# Side-chain replacements in a nanobody against a DUF4214 protein

The target was a bacterial DUF4214 domain-containing protein.

Target sequence: MKSALDEQIREFSPVDGSFLPLEGYFEEAFSSADPSEYYDAIFNLFERFPDDDGAGVFWSALHGMEAVGGYEEKLLAYFQRYPSEMTRTMLRRIRNSGVKQIGTTTIEGLL

Starting nanobody, numbered sequentially along the chain: DVQLQASGGGSVQAGGSLRLSCVASQNVSGFDAVGWYRQVPGSQRERVALIYDDEIRYAGSVEGRFTISRDNAKNSIYLQMNNLKPEDSAVYYCRADYGSDYWGQGTQVTVSS

The predicted pose of the binder on its target:
């Protein structure tokens, strides 16, 4: 069963163009017992706004996932399905940290 | 912990220029990403410009008039704003990513017709 918070992120639509409510949702998600439960909702959000960084707000989710870990296989799957600014950014950050592949997929070839 | 200090705002007439600066509080090598965002009271914050890796992106409304740049040795981010228009009036915020995400306190730009 998906939590109410997962649904709020997954179904988020900006009112008057504002992404600011997501800051609170991300704070709650990354303070939860298992933040990785929200990864699909967050990647779905990035997919819905593929040329956007949420006026900077999406970076909070990026940093949260990087701190928690365990996102790389999902990141790859979402990027290969439908690239977005945020998923491309996350892949480049992994590559720039010295990591050359996710599973059997070489990152350099994707970028 | 990095703090960003934004400056360079002010009042200008339409057609004028301003240069915004954003300086980090400590000497760090290389921001991973830098950007400028602006907010008009009563409206959403919008991205104006972003440098990430070797890519630079501008909002369509400022392309050709604004130039983002950085000087990593001085831990500084700049926004050169030329041919300013009244619709460019806003509070401008810098953002830098260095392991974490850091925001400046904002600097007011007011363009009179």
């Amino acid at each position: 069963m998906k939590s109410a918070l997962d649904e709020q992120i997954r179904e988020f639509s900006p009112v008057d163009g504002s992404f600011l409510p997501l800051e609170g949702y991300f704070e709650e998600a990354f303070s939860s017992a298992d933040p990785s439960e929200y990864y699909d909702a967050i990647f779905n959000l990035f997919e819905r706004f593929p040329d956007d960084d949420g006026a900077g707000v999406f970076w909070s989710a990026l940093h949260g996932m990087e701190a928690v870990g365990g996102y790389e296989e999902k990141l790859l799957a979402y990027f290969q399905r439908y690239p977005s600014e945020m998923t491309r950014t996350m892949l480049r950050r992994i590559r720039n940290s010295g990591v050359k592949q996710i599973g059997t997929t070489t990152i350099e070839g994707l970028l | 912990d990095v703090q960003l200090q934004a400056s360079g705002g002010g009042s200008v007439q339409a057609g004028g220029s301003l240069r915004l600066s954003c300086v980090a509080s400590q000497n760090v090598s290389g921001f991973d990403a830098v950007g400028w965002y602006r907010q008009v009271p009563g409206s959403q914050r919008e991205r104006v410009a972003l440098i990430y890796d070797d890519e630079i992106r501008y909002a369509g409304s400022v392309e050709g008039r604004f130039t983002i740049s950085r000087d990593n040795a001085k831990n500084s981010i700049y926004l050169q704003m030329n041919n300013l228009k009244p619709e460019d009036s806003a509070v401008y915020y810098c953002r830098a990513d260095y392991g974490s995400d850091y925001w400046g306190q904002g600097t007011q730009v007011t363009v009179s017709s």

All structures and binding outcomes here were computed, and none was checked by experiment.

## Glycine in place of Asp32, serine in place of Asp53

With these replacements, the binder was predicted to bind far less avidly than the starting design, which served as the reference. Binder Asp32 (CDR1) and Asp53 (CDR2) had formed salt bridges with target Arg93 and Arg95, respectively. Neither new residue could pair with a charge, and the mutant had no reliable docked position.

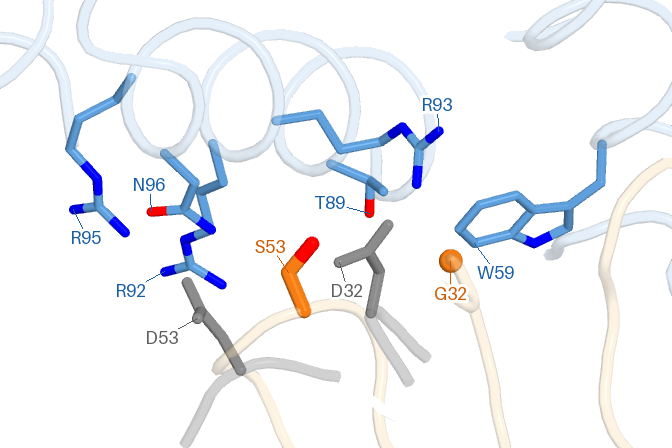
Gly32 and Ser53 near target Arg93 and Arg95, with old side chains gray, new ones orange and target residues blue. Here and below, any dashes link polar atoms that lie close in one sampled model; the text counts only contacts that most of the models share.

## Alanine in place of Asp32, tyrosine of Arg57, glutamine of Gly99, glycine of Asp101

This mutant was probably a much worse binder, the modelling indicated. It gave up the salt bridges from Asp32 to target Arg93 and from Arg57 (CDR2) to target Glu85, and altered CDR3 beside target His63. No convincing complex emerged, and no single replacement could be blamed.

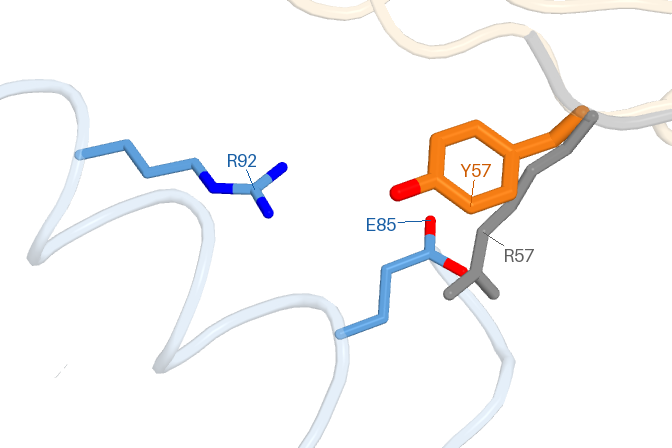
Tyrosine in place of Arg57, laid onto the reference pose near target Glu85 and Arg92.

## Valine in place of Arg95

According to the prediction, this mutant bound worse than the reference. The binder's Arg95, in CDR3, had packed against target Trp59, whereas valine made no lasting contact. Binder Asp97 also lost its hold on target Trp59 and His63, although Asp32 gained a hydrogen bond to target Asn96. Arginine's long side chain may have both covered the indole ring and steadied the neighboring loop.

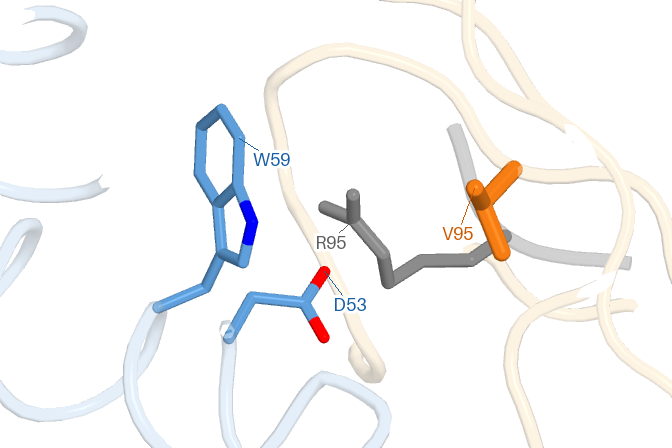
Valine in place of binder Arg95, with target Asp53 and Trp59.

## Histidine in place of Arg57

The computed effect of this replacement was neutral for binding. Arginine's salt bridge with target Glu85 disappeared, and the shorter histidine found no stable partner. That charge pair therefore seemed dispensable, and the reference was kept.

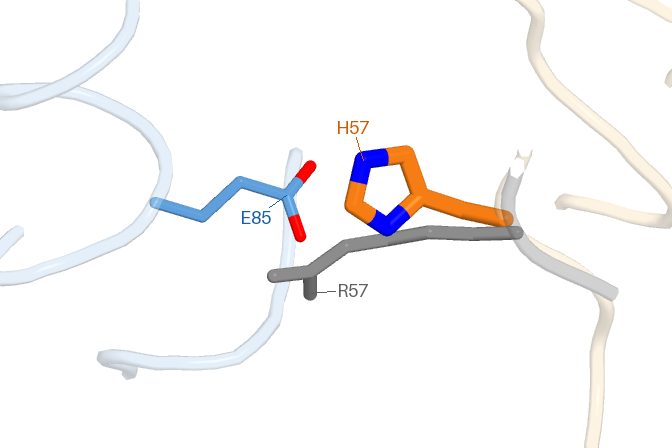
Histidine in place of Arg57, with target Glu85.

## Asparagine in place of Leu50, leucine of Asp53, glutamine of Glu55, threonine of Ser100

Against the reference, these replacements were predicted to leave a far poorer binder. Binder Asp53 and Glu55 had paired with target Arg95 and Arg92, while Leu50 and Ser100 had only grazed the target. The mutant could not be docked with confidence, plausibly because CDR2 had lost acidic groups facing a basic helix.

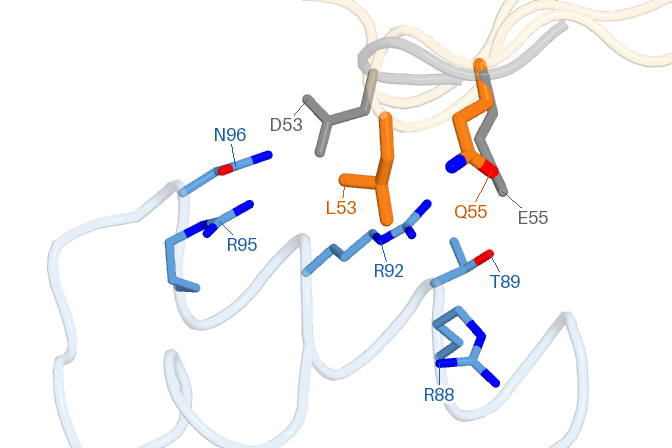
Leu53 and Gln55, laid onto the reference pose near target Arg92 and Arg95.

## Phenylalanine in place of Asp32, lysine of Arg57

With this pair, the modelled binder held the target more avidly, and it became the reference. Phe32 traded the salt bridge with target Arg93 for packing against target Trp59, Thr89 and Arg93. Lys57 lay against target Glu85, and binder Gly99 and Asp101 gained hydrogen bonds to target His63. An aromatic ring would suit a surface of indole and arginine methylene groups, but neither replacement was tested alone.

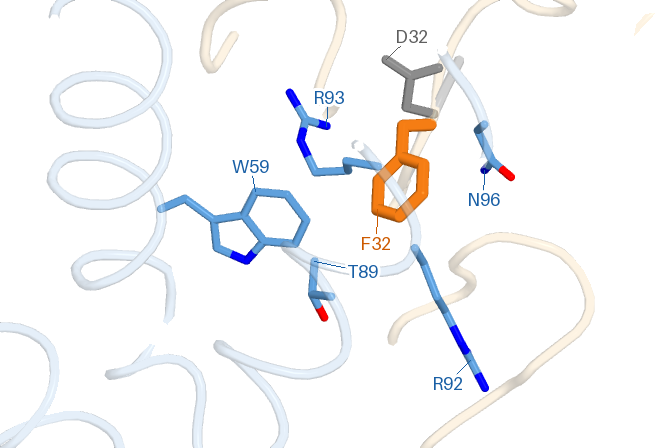
Phenylalanine in place of Asp32, with target Trp59, Thr89 and Arg93.

## Leucine in place of Tyr52

The calculation marked this mutant as probably a much better binder, and it became the reference. In the preceding design, Tyr52 of CDR2 had merely brushed target Glu85, Thr89 and Arg92. Leucine instead packed on target Trp59, suggesting that a compact, branched hydrocarbon fitted where the phenol ring had not. The gain came despite the loss of the hydrogen bond from binder Asp101 to target His63.

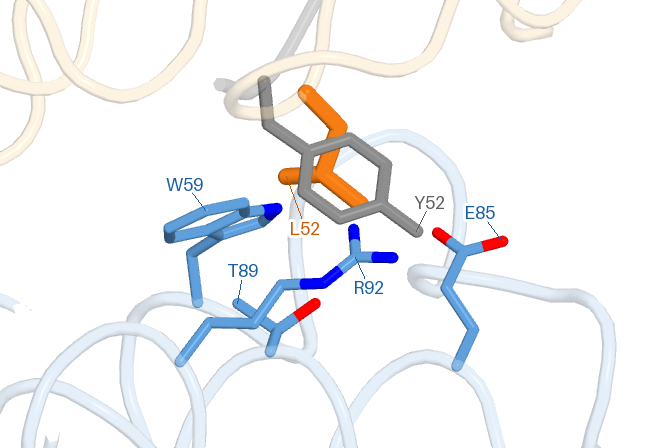
Leucine in place of Tyr52, with target Trp59, Glu85, Thr89 and Arg92.

## Glycine in place of Asp53

The prediction had this mutant binding worse than the reference, which was retained. Glycine abolished the salt bridge with target Arg95 and made no consistent contact. Binder Leu52 picked up contacts with target Glu85 and Arg92, and binder Asp54 paired with that arginine, but these apparently did not compensate.

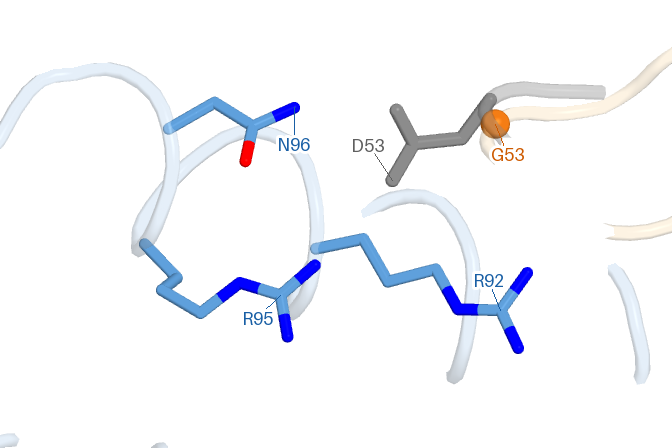
Glycine in place of binder Asp53, with target Arg92, Arg95 and Asn96.

## Arginine in place of Phe32, leucine of Asp54, aspartate of Glu55, arginine of Gly99

The predicted effect was strongly unfavorable for binding. The mutant lost the ring that had packed on target Trp59, Thr89 and Arg93, and shortened the acid that had reached target Arg92. Positions 54 and 99 had made only glancing contact. No trustworthy pose was found, perhaps partly because positive charge had been added near the target's arginines.

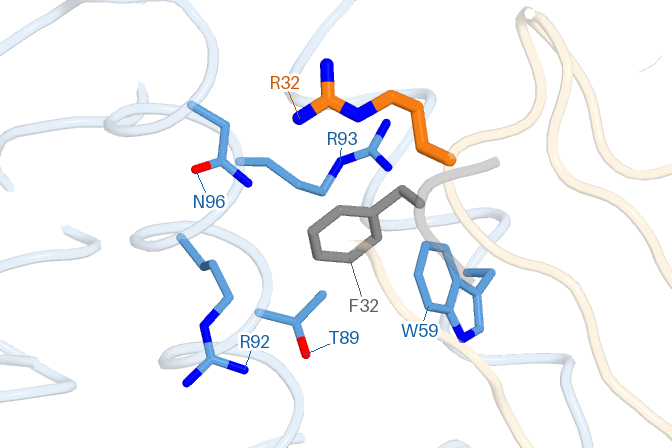
Arginine in place of Phe32, with target Trp59, Arg92 and Arg93.

## Arginine in place of Leu50, glutamine of Asp53

Relative to the reference, this pair was expected to make a poorer binder. Arg50 formed a salt bridge with target Glu85, which leucine had hardly reached, while binder Lys57 lost its contact there. Gln53 only skimmed target Arg92, Arg95 and Asn96. As with glycine at this position, losing the charge pair with target Arg95 was a plausible cause, though Arg50 may have contributed.

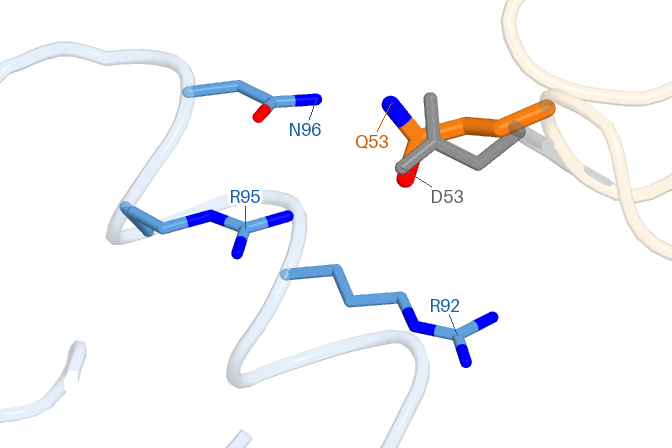
Glutamine in place of binder Asp53, with target Arg92, Arg95 and Asn96.

## Tyrosine in place of Arg95, asparagine of Asp97

With these CDR3 replacements, predicted binding was far less avid. Binder Arg95 and Asp97 had both rested on target Trp59, and Asp97 had also hydrogen-bonded to target His63 and paired with target Arg93. Asparagine kept the size of aspartate but not its charge. The mutant had no dependable pose, so the separate effects remained unknown.

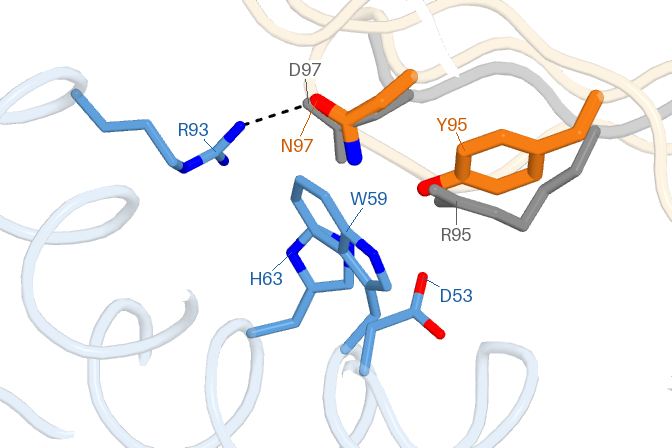
Binder Tyr95 and Asn97, with target Trp59, His63 and Arg93.

## Serine in place of Asp101

In the model, this was probably a neutral change, and it was not adopted. Asp101 of CDR3 had packed on target His63, whereas serine only lightly touched that residue and target Trp59. The aspartate's contact thus appeared to contribute little.

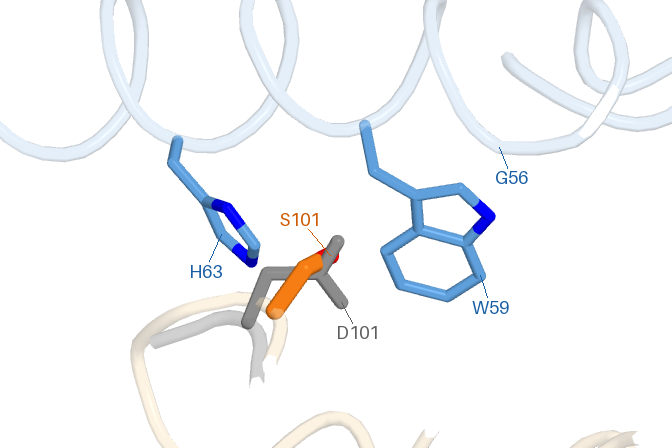
Serine in place of Asp101, with target Gly56, Trp59 and His63.

## Threonine in place of Gly99

According to the prediction, this mutant bound much as the reference did, and the reference stood. Both residues made only marginal contact with target His63. This part of CDR3 seemed to have room for a small side chain without profiting from it.

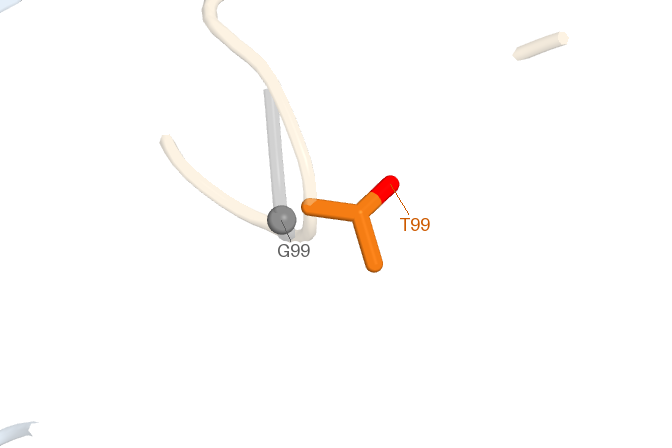
Threonine in place of Gly99, with no target residue near enough to be drawn.

## Glycine in place of Leu52

The modelled effect was unfavorable for binding. Removing the side chain ended its packing on target Trp59. A salt bridge from binder Arg45 to target Glu23 and a hydrogen bond from binder Asp101 to target His63 appeared, but did not offset the loss. Leucine's advantage over tyrosine therefore seemed to involve its own packing, beyond simply being smaller.

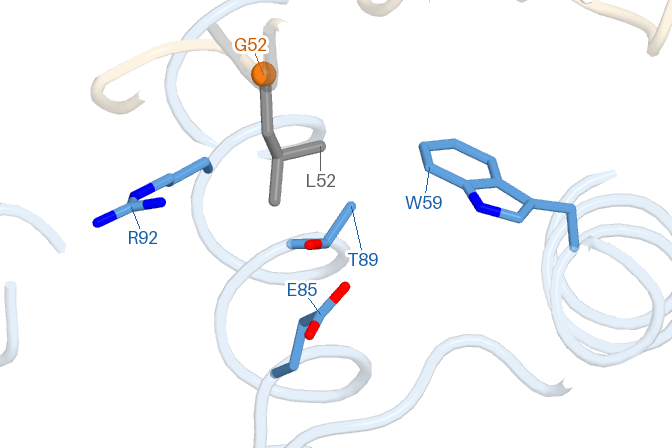
Glycine in place of Leu52, with target Trp59, Glu85, Thr89 and Arg92.

## Tryptophan in place of Asp53, valine of Arg95, tyrosine of Asp97, threonine of Ser100

Compared with the reference, this mutant was predicted to be a far poorer binder. It removed binder Asp53's salt bridge with target Arg95, together with binder Arg95 and Asp97, which had packed on target Trp59. Ser100 had been peripheral. No credible complex was obtained, in keeping with the earlier setbacks at positions 53 and 95.

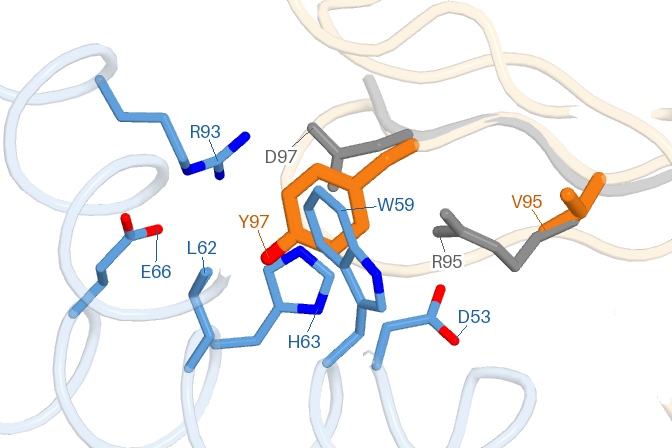
Binder Val95 and Tyr97, laid onto the reference pose near target Trp59, His63 and Arg93.

## Glutamine in place of Leu52, asparagine of Glu55, arginine of Asp97, aspartate of Ser100

With these replacements, the binder was expected to bind much less avidly. A polar amide replaced the leucine on target Trp59, the acid facing target Arg92 was neutralized, and the charge facing target Arg93 was reversed. Any of these might explain why the mutant found no well-defined pose.

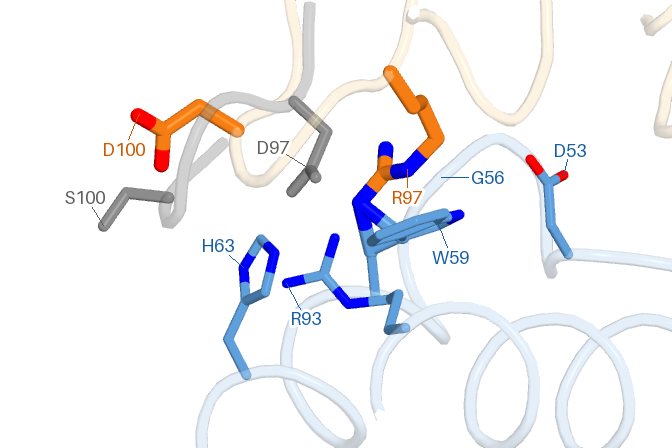
Arg97 and Asp100, with target Trp59, His63 and Arg93.

## Aspartate in place of Tyr98, threonine of Gly99, lysine of Ser100, serine of Asp101

By the prediction, this mutant was probably a better binder, and it became the reference. Tyr98 had made no persistent contact, whereas Asp98 formed a backbone hydrogen bond with target Arg93. Thr99, Lys100 and Ser101 only grazed the target around His63. Because Thr99 and Ser101 had each been neutral alone, the gain may have come from position 98 or 100, or from the combination reshaping CDR3.

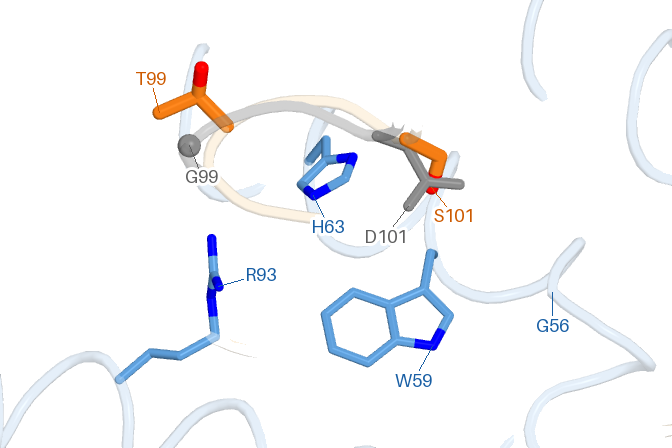
Thr99 and Ser101, with target Trp59, His63 and Arg93.

## What the predictions favored

The best design carried Phe32, Leu52, Lys57, Asp98, Thr99, Lys100 and Ser101. Its interface was modelled with confidence, and it was predicted to bind far better than the starting nanobody.

Final sequence: DVQLQASGGGSVQAGGSLRLSCVASQNVSGFFAVGWYRQVPGSQRERVALILDDEIKYAGSVEGRFTISRDNAKNSIYLQMNNLKPEDSAVYYCRADDTKSYWGQGTQVTVSS

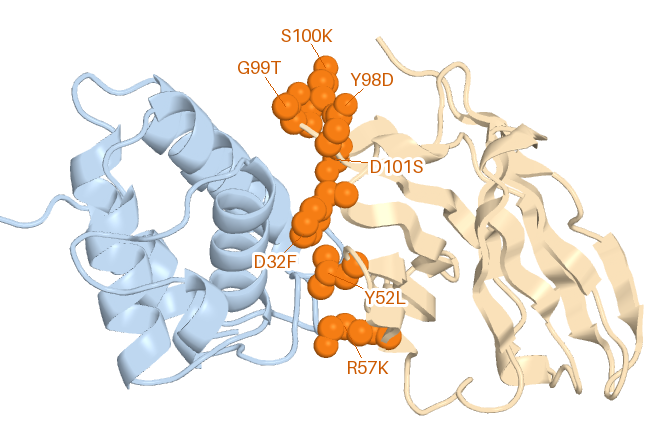
The whole final complex, with the target pale blue, the binder pale orange and side chains differing from the start as orange spheres.

The predictions favored close packing around target Trp59, supplied by binder Phe32, Ala33, Leu52, Arg95 and Asp97. Single replacements supported leucine over tyrosine or glycine at 52, and arginine over valine at 95.

They also favored acids facing the target's basic helix: binder Asp53 against target Arg95 and Asn96, and binder Glu55 against target Arg92. The evidence was firmer for Asp53, since Glu55, like Asp97, was changed only in combination. Binder positions 57, 99 and 101 tolerated the single replacements tried.

The unvaried framework completed the interface. Binder Tyr37 hydrogen-bonded to target Asp53, Arg47 paired with target Asp53 and Glu85, and Gln44 and Arg45 lay against target loops.

The predictions argued against stripping side chains from around target Trp59, removing the charge of binder Asp53, or sacrificing several charge pairs at once.